Scientist: The target is a subtilisin inhibitor-like protein from Allokutzneria: MTTPRALFTATVAAVAAATVLSAPATAADKDTTLELMLVHGDQVRRTTLTCQPHGGTHPDAVAACADLQQAQGNFAKLPGVKDKTCTMEYNPVDAKAMGTWRGVPVEFNRHFGNPCTLNAETGPVFRF

The starting binder is a nanobody: QVQLQESGGGLVQPGGSLRLSCAASGFTFSDYAMNWVRQAPGEGREWVSSINAIGGRTYYADSVKGRFTIARDNVKNTLYLLMDSLKSDDTAVYYCARTEPGATALAEEGISWGQGTQVTVSS

Structure prediction before any mutation:
């Protein structure tokens, strides 16, 4: 009986399979977590927005995240509302954002002459 | 015209320290958030650190948190990155970047870049 070598092959093969759950360090998408703020007169409104997954306290996180994705996280490039026409009514509102987009910091602070222009330029992102 | 000039890179051993500087001109430096972004050979750009316009808020990638410190001097129009406990994985070209309000440091638009400074961490 010349089989003393069979012990080495059986033990090695079984142990090597235990590493199957090691997803390589393929980076999961970094988080998107934003605090959004509107200052309108003496009123301050705040909401939180997360994307991937959509959430936070924002009333329409799905639409807000879709628009941010289209702008690649650039608040100055938000699609807004197409073909919106606004008067020059003076009713100022400031829109602010702070946090991360896919793990990278973003800060935004812009003055709008009235809520119509805010909505036209920022769409659902600042609709809260 | 926006100009950003990085300096202070070089060759350093693991565990060593470097200080990067970025001299800014052609714009009002104190109006803009500033960033460090790095790119290793054959890889995409990786955000490293950011600082807001007035310097009160700083942000770090998880890979550098606790080892790197971003700072700015709005009188001298200079951005800094103090790098401690350097690792071979920190080897890259480091870029100073100005972001427009609302843009991220990795956006395709709304960013002005410097020429970069090489950091090499090798034993």
């Amino acid at each position: 009986m010349t089989t003393p070598r069979a012990l080495f092959t059986a033990t090695v093969a079984a142990v090597a399979a235990a590493t199957v759950l090691s997803a390589p360090a393929t980076a999961a998408d970094k988080d998107t977590t934003l605090e959004l703020m509107l200052v309108h007169g003496d009123q301050v409104r705040r909401t939180t927005l997360t994307c991937q997954p959509h959430g936070g306290t924002h009333p329409d996180a799905v639409a807000a995240c879709a628009d941010l994705q289209q702008a690649q996280g650039n608040f100055a490039k938000l699609p807004g509302v197409k073909d919106k026409t606004c008067t020059m009514e003076y009713n100022p509102v400031d829109a602010k954002a702070m946090g991360t987009w896919r793990g990278v910091p973003v800060e935004f602070n812009r003055h709008f002459g009235n809520p119509c222009t805010l909505n036209a330029e920022t769409g659902p992102v600042f609709r809260f | 015209q926006v100009q950003l000039q990085e300096s202070g890179g070089g060759l350093v051993q693991p565990g060593g320290s470097l200080r990067l500087s970025c001299a800014a001109s052609g714009f009002t430096f104190s109006d803009y958030a500033m960033n460090w972004v790095r790119q290793a050979p054959g890889e995409g750009r990786e955000w490293v650190s950011s600082i807001n316009a007035i310097g009160g808020r700083t942000y770090y990638a998880d890979s550098v948190k606790g080892r790197f410190t971003i700072a700015r001097d709005n009188v001298k129009n200079t951005l800094y990155l103090l790098m401690d406990s350097l690792k071979s994985d920190d080897t890259a070209v480091y870029y100073c970047a100005r972001t427009e309000p609302g843009a991220t440091a990795l956006a395709e638009e709304g960013i002005s870049w410097g020429q970069g400074t090489q950091v090499t961490v090798s034993s």

Where do they meet?

Colleague: Numbering each chain sequentially, without an antibody scheme, the site centres on target strand residues M98 and E107 and the loop containing V104 and P105. The binder's CDR2 lies against M98, P105 and E107, and its framework W47 against V104 and P105. CDR3 reaches target F75, K77, W101, V104 and E107. Every structure and outcome here is a computed prediction, with no laboratory measurement behind it.

Scientist: Does the binder swap N52L compromise recognition of the target?

Colleague: No, predicted recognition improves, and this mutant becomes the incumbent, the design that further swaps build on. The CDR2 asparagine only grazes target E107, whereas leucine rests against both E107 and M98. It probably suits the methionine and the nonpolar stem of the glutamate.

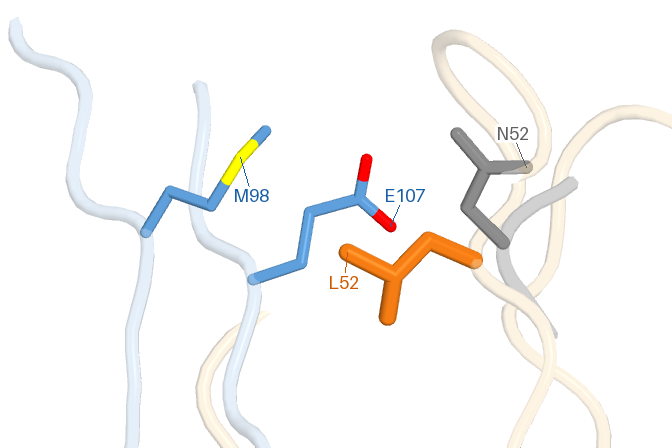
N52L is shown with the old side chain gray, the new one orange, and target M98 and E107 blue. Each close-up shows one of several predicted models, with close polar atoms joined by dashes; the text follows the consensus of the predictions, so the two can differ.

Scientist: Does R57I give the target a stronger partner than the incumbent?

Colleague: No, an equivalent one is predicted, so arginine stays. Isoleucine makes fuller contact with target M98 from this CDR2 position, and binder Y59 gains target T100, but these additions bring no clear advantage.

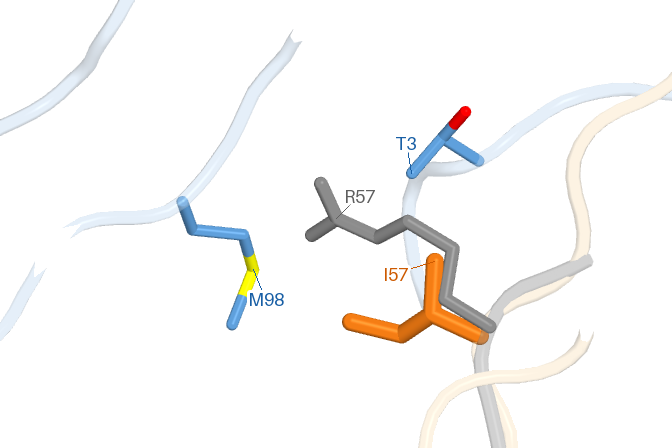
R57I is shown with target T3 and M98.

Scientist: Would the L106W mutant bind less well?

Colleague: Yes, it is expected to bind far less well. In CDR3, leucine sits against target V104; with tryptophan, the binder has no reliable placement. The large indole may not fit there.

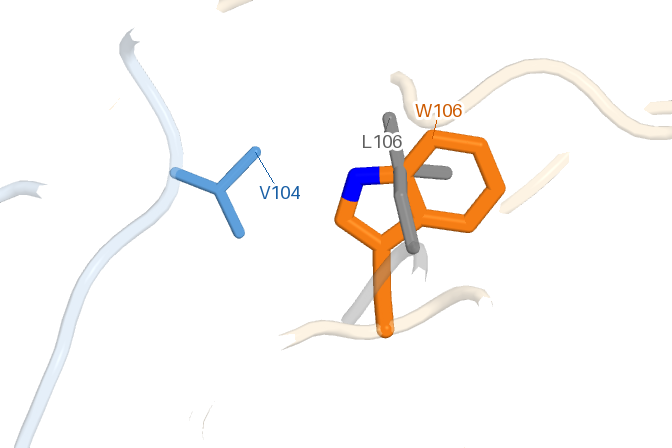
L106W appears beside target V104.

Scientist: Should E109W go into affinity maturation?

Colleague: No, it is predicted to undermine binding severely. This CDR3 glutamate forms a salt bridge with target K77, and the mutant cannot be positioned with confidence. Losing the charge pair, adding bulk, or both could be responsible.

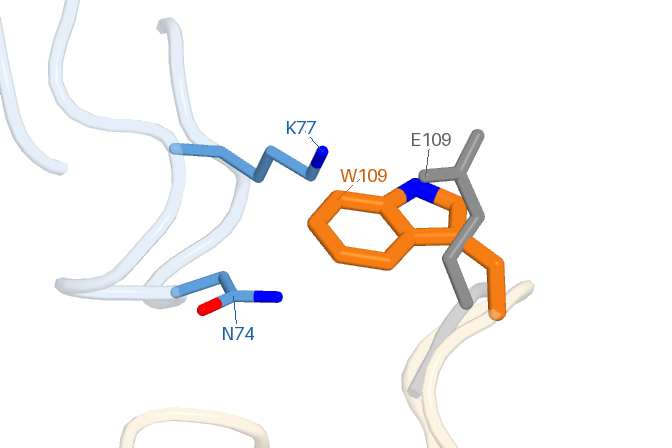
E109W is drawn with target N74 and K77.

Scientist: Characterise the effect of S50V on binding.

Colleague: Very unfavourable: modelled binding suffers greatly. The CDR2 serine just brushes target P105, and valine leaves the complex uncertain. Even a light contact may mark a place that needs a small or polar side chain.

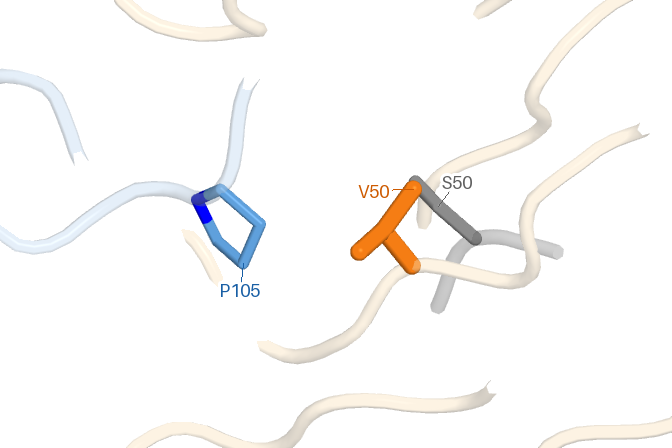
S50V is shown next to target P105.

Scientist: Does Y59M compromise recognition?

Colleague: Yes, predicted recognition is poorer, so tyrosine stays. Both side chains lie against target P105 from CDR2, so that contact alone doesn't explain the loss. A flat aromatic ring may cover proline better than a flexible chain does.

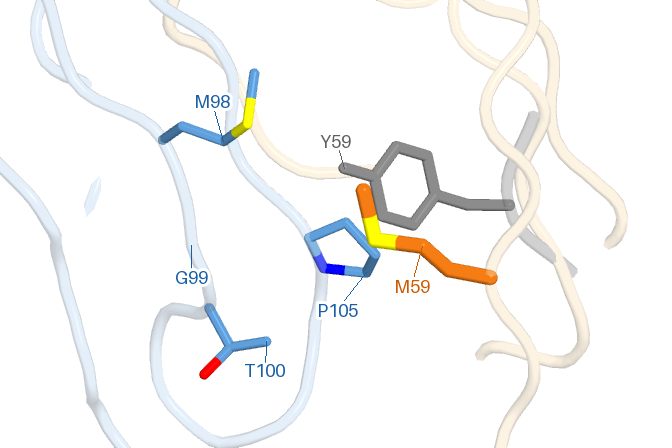
Y59M appears with target M98, G99, T100 and P105.

Scientist: Does G102S make a stronger partner?

Colleague: No, a much weaker one is predicted. The backbone of this CDR3 glycine hydrogen-bonds to the backbones of target F75 and E107. With serine, no dependable arrangement emerges. Such a close approach may leave no room for a side chain, or require backbone angles that favour glycine.

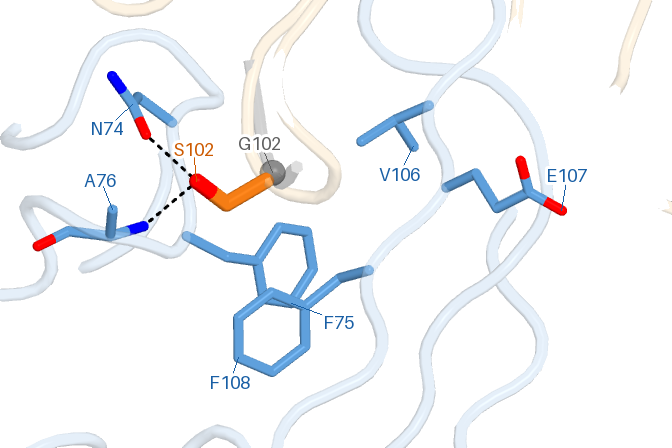
G102S is shown among target N74, F75, A76, V106, E107 and F108.

Scientist: Would A103L bind less well than the incumbent?

Colleague: No, about as well by prediction, so it isn't carried forward. The CDR3 alanine skims target N74, P105 and V106, while leucine settles against N74, A76 and K77 as the binder shifts. Binder G102 gains a backbone hydrogen bond with target A76. Binder T104 gains one with target N74 but loses its packing against W101. The gains and losses appear to cancel.

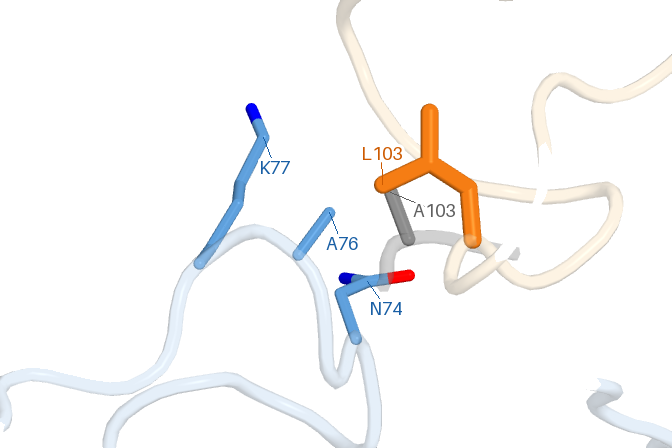
A103L is drawn with target N74, A76 and K77.

Scientist: Does L52K belong in affinity maturation?

Colleague: No, computed binding falls sharply. Leucine's packing against target M98 and E107 gives way to an unresolved interface. Lysine might look like a match for the glutamate, but leucine outperforms both it and asparagine, suggesting that this CDR2 position needs nonpolar contact.

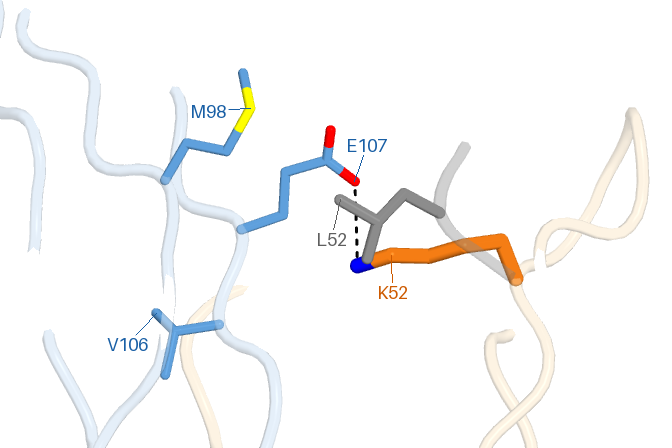
L52K appears with target M98, V106 and E107.

Scientist: How would you characterise A33N?

Colleague: Strongly unfavourable for predicted binding. This CDR1 alanine makes only glancing contact with target E107, and the asparagine mutant has no trustworthy pose. A larger, polar group may be hard to accommodate there.

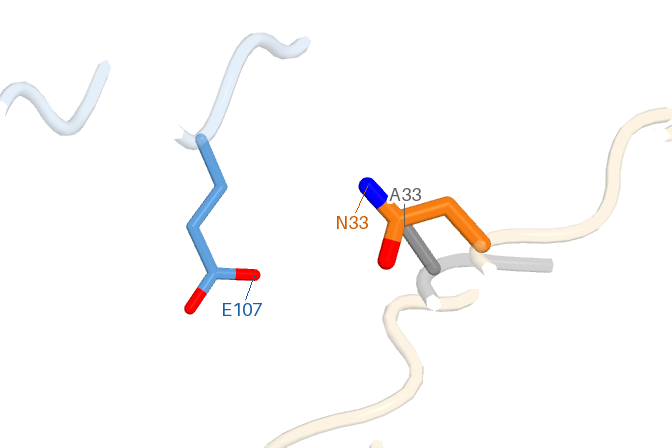
A33N is shown beside target E107.

Scientist: Is recognition compromised by G55L?

Colleague: No, modelled recognition improves, and L55 joins L52 in the incumbent. The CDR2 glycine has no consistent target contact. Leucine lightly touches target M98, and binder Y59 picks up target T100. Extra nonpolar cover around the methionine may help, though the direct contact is slim.

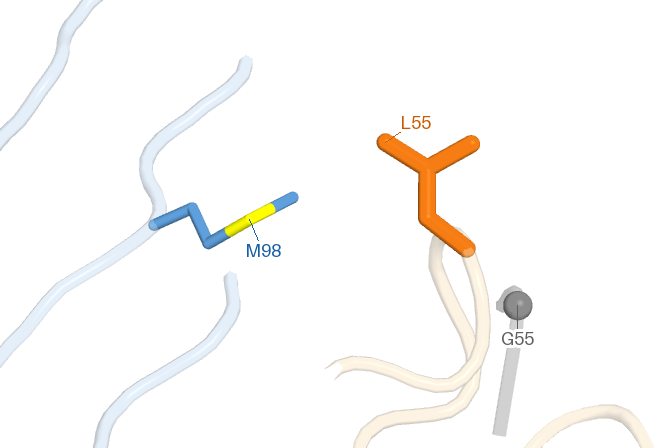
G55L is drawn near target M98.

Scientist: Does I54M give the target a stronger partner?

Colleague: Yes, a stronger one is predicted, and it takes over as incumbent. Isoleucine at this CDR2 position lies against target M98 and E107, with a backbone hydrogen bond to E107. Methionine keeps all that and also reaches target K96, plausibly because it is longer and more flexible. Meanwhile, binder L55 packs more fully against M98, while binder L52 loses that contact.

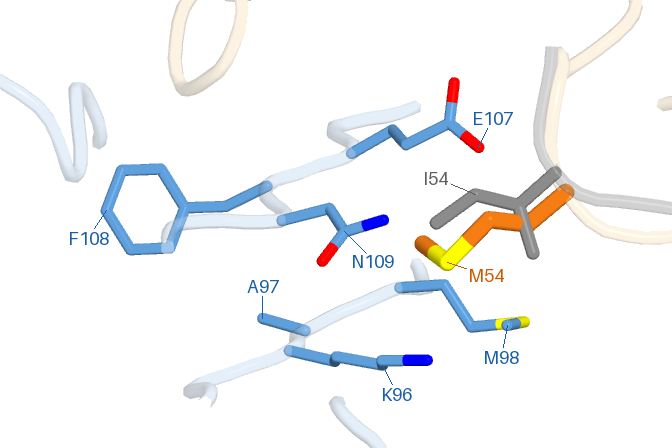
I54M appears with target K96, A97, M98, E107, F108 and N109.

Scientist: Would the A33Y mutant bind less well?

Colleague: Yes, far less well in the prediction. Where alanine hardly meets target E107, tyrosine presses against V106 and E107 and hydrogen-bonds to the backbone of P105, but the binder shifts. Taken with asparagine, this suggests that bulk at this CDR1 position disturbs the overall fit, even when it adds local contacts.

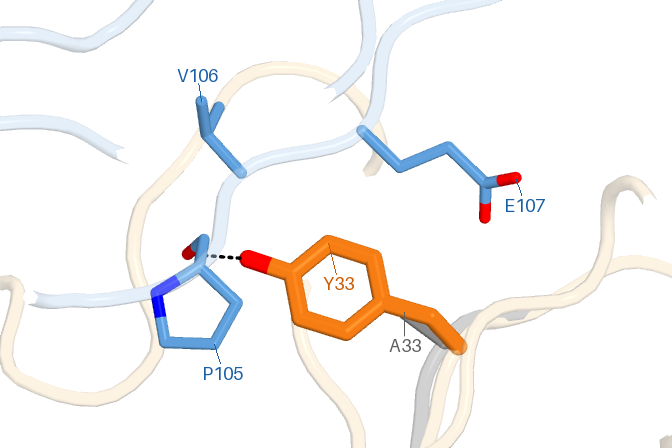
A33Y is shown with target P105, V106 and E107, with the old binder laid onto the new pose.

Scientist: Should A103V go into affinity maturation?

Colleague: Yes, it is expected to boost binding, and the incumbent now carries it. Valine keeps alanine's light contacts with target N74, P105 and V106 and adds another with E107. It may fill a little spare room beside CDR3 without the rearrangement that comes with leucine.

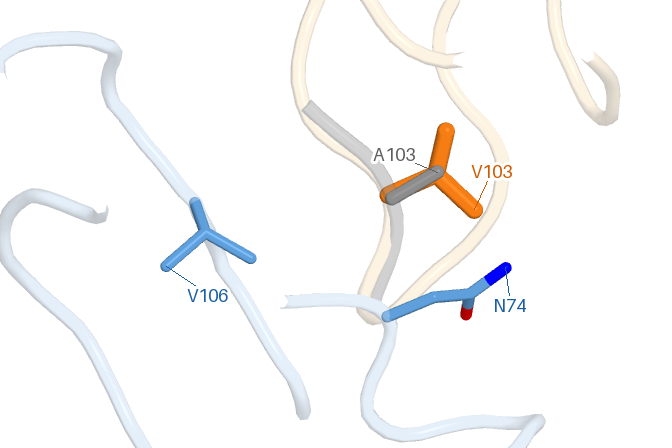
A103V is drawn with target N74 and V106.

Scientist: Characterise the effect of the reverse swap M54I.

Colleague: Unfavourable: predicted binding suffers, so methionine stays. Isoleucine retains contact with target M98, E107 and N109, along with the backbone hydrogen bond, but loses target K96. The comparison agrees in both directions, supporting the idea that reach matters here.

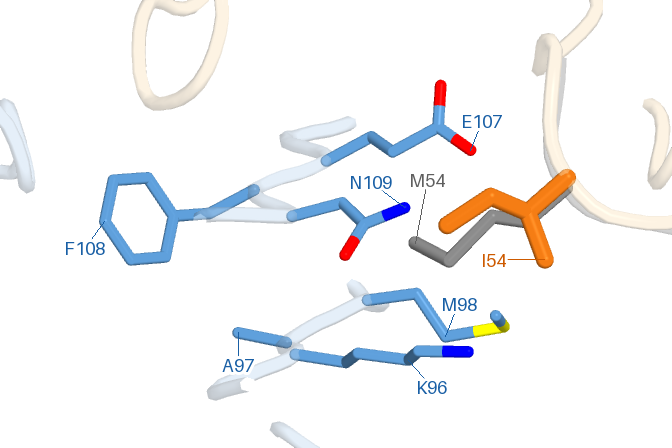
M54I is shown with target K96, A97, M98, E107, F108 and N109.

Scientist: Does R57N compromise recognition?

Colleague: Yes, computed recognition declines. In this incumbent, the arginine forms a salt bridge with target E35 and leans on M98. Asparagine loses the bridge and scarcely reaches M98, and binder M54 loses target K96. Since isoleucine is tolerated in the earlier background, charge may not be essential; asparagine probably suffers from supplying neither charge nor much packing.

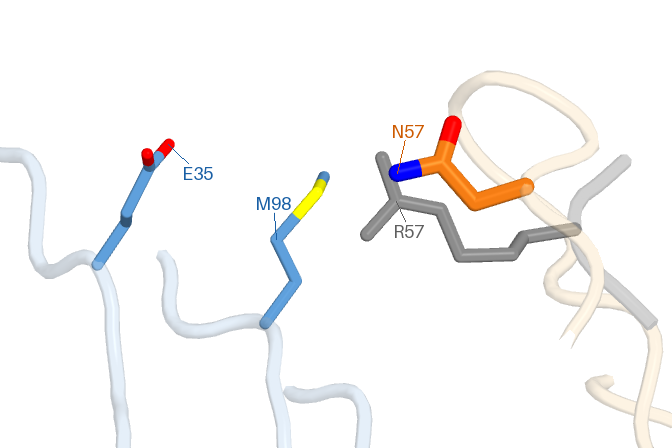
R57N appears with target E35 and M98.

Scientist: Does G102I make a stronger partner than the incumbent?

Colleague: No, a far weaker one is predicted, and glycine stays. Glycine makes its backbone hydrogen bonds with target F75 and E107, whereas the isoleucine mutant cannot be placed reliably. A small polar side chain and a larger nonpolar one both fare badly, pointing to a need for glycine's size or flexibility.

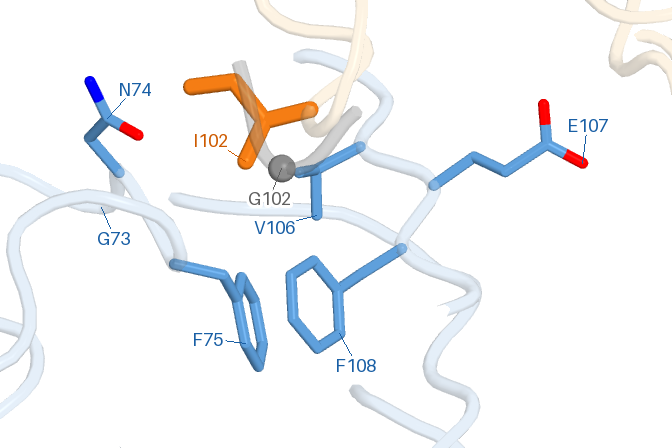
G102I is laid onto the earlier design's pose, among target G73, N74, F75, V106, E107 and F108.

Scientist: Which design ranks highest overall?

Colleague: The one combining N52L, I54M, G55L and A103V. It is predicted to bind far better than the start, with a confidently modelled interface, although its framework D62 sits near the like-charged target D29.

Its sequence is: QVQLQESGGGLVQPGGSLRLSCAASGFTFSDYAMNWVRQAPGEGREWVSSILAMLGRTYYADSVKGRFTIARDNVKNTLYLLMDSLKSDDTAVYYCARTEPGVTALAEEGISWGQGTQVTVSS

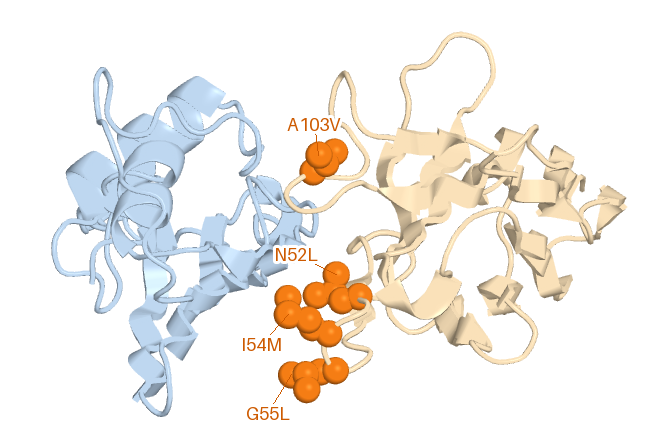
The whole final complex is shown with the target pale blue, the binder pale orange, and side chains that differ from the start as orange spheres.

Scientist: What does this target want from a binder?

Colleague: The predictions favour nonpolar CDR2 side chains around target M98 and the neighbouring stem of E107: leucines at binder positions 52 and 55, and a methionine at 54 long enough to reach target K96. Binder R57 adds packing and pairs with target E35, while binder W47 and Y59 set aromatic rings against target P105.

In CDR3, they favour glycine at 102 for backbone pairing, a modest valine at 103, leucine at 106 against target V104, and glutamate at 109 opposite target K77. Binder T104 also covers target W101, V104 and V106, though, like W47, it is not varied here.

They argue against enlarging binder A33, S50 or G102, putting lysine at 52 or tryptophan at 106 or 109, and using asparagine at 57 or methionine at 59. Added contact looks most useful when it leaves the binder's position on the target undisturbed.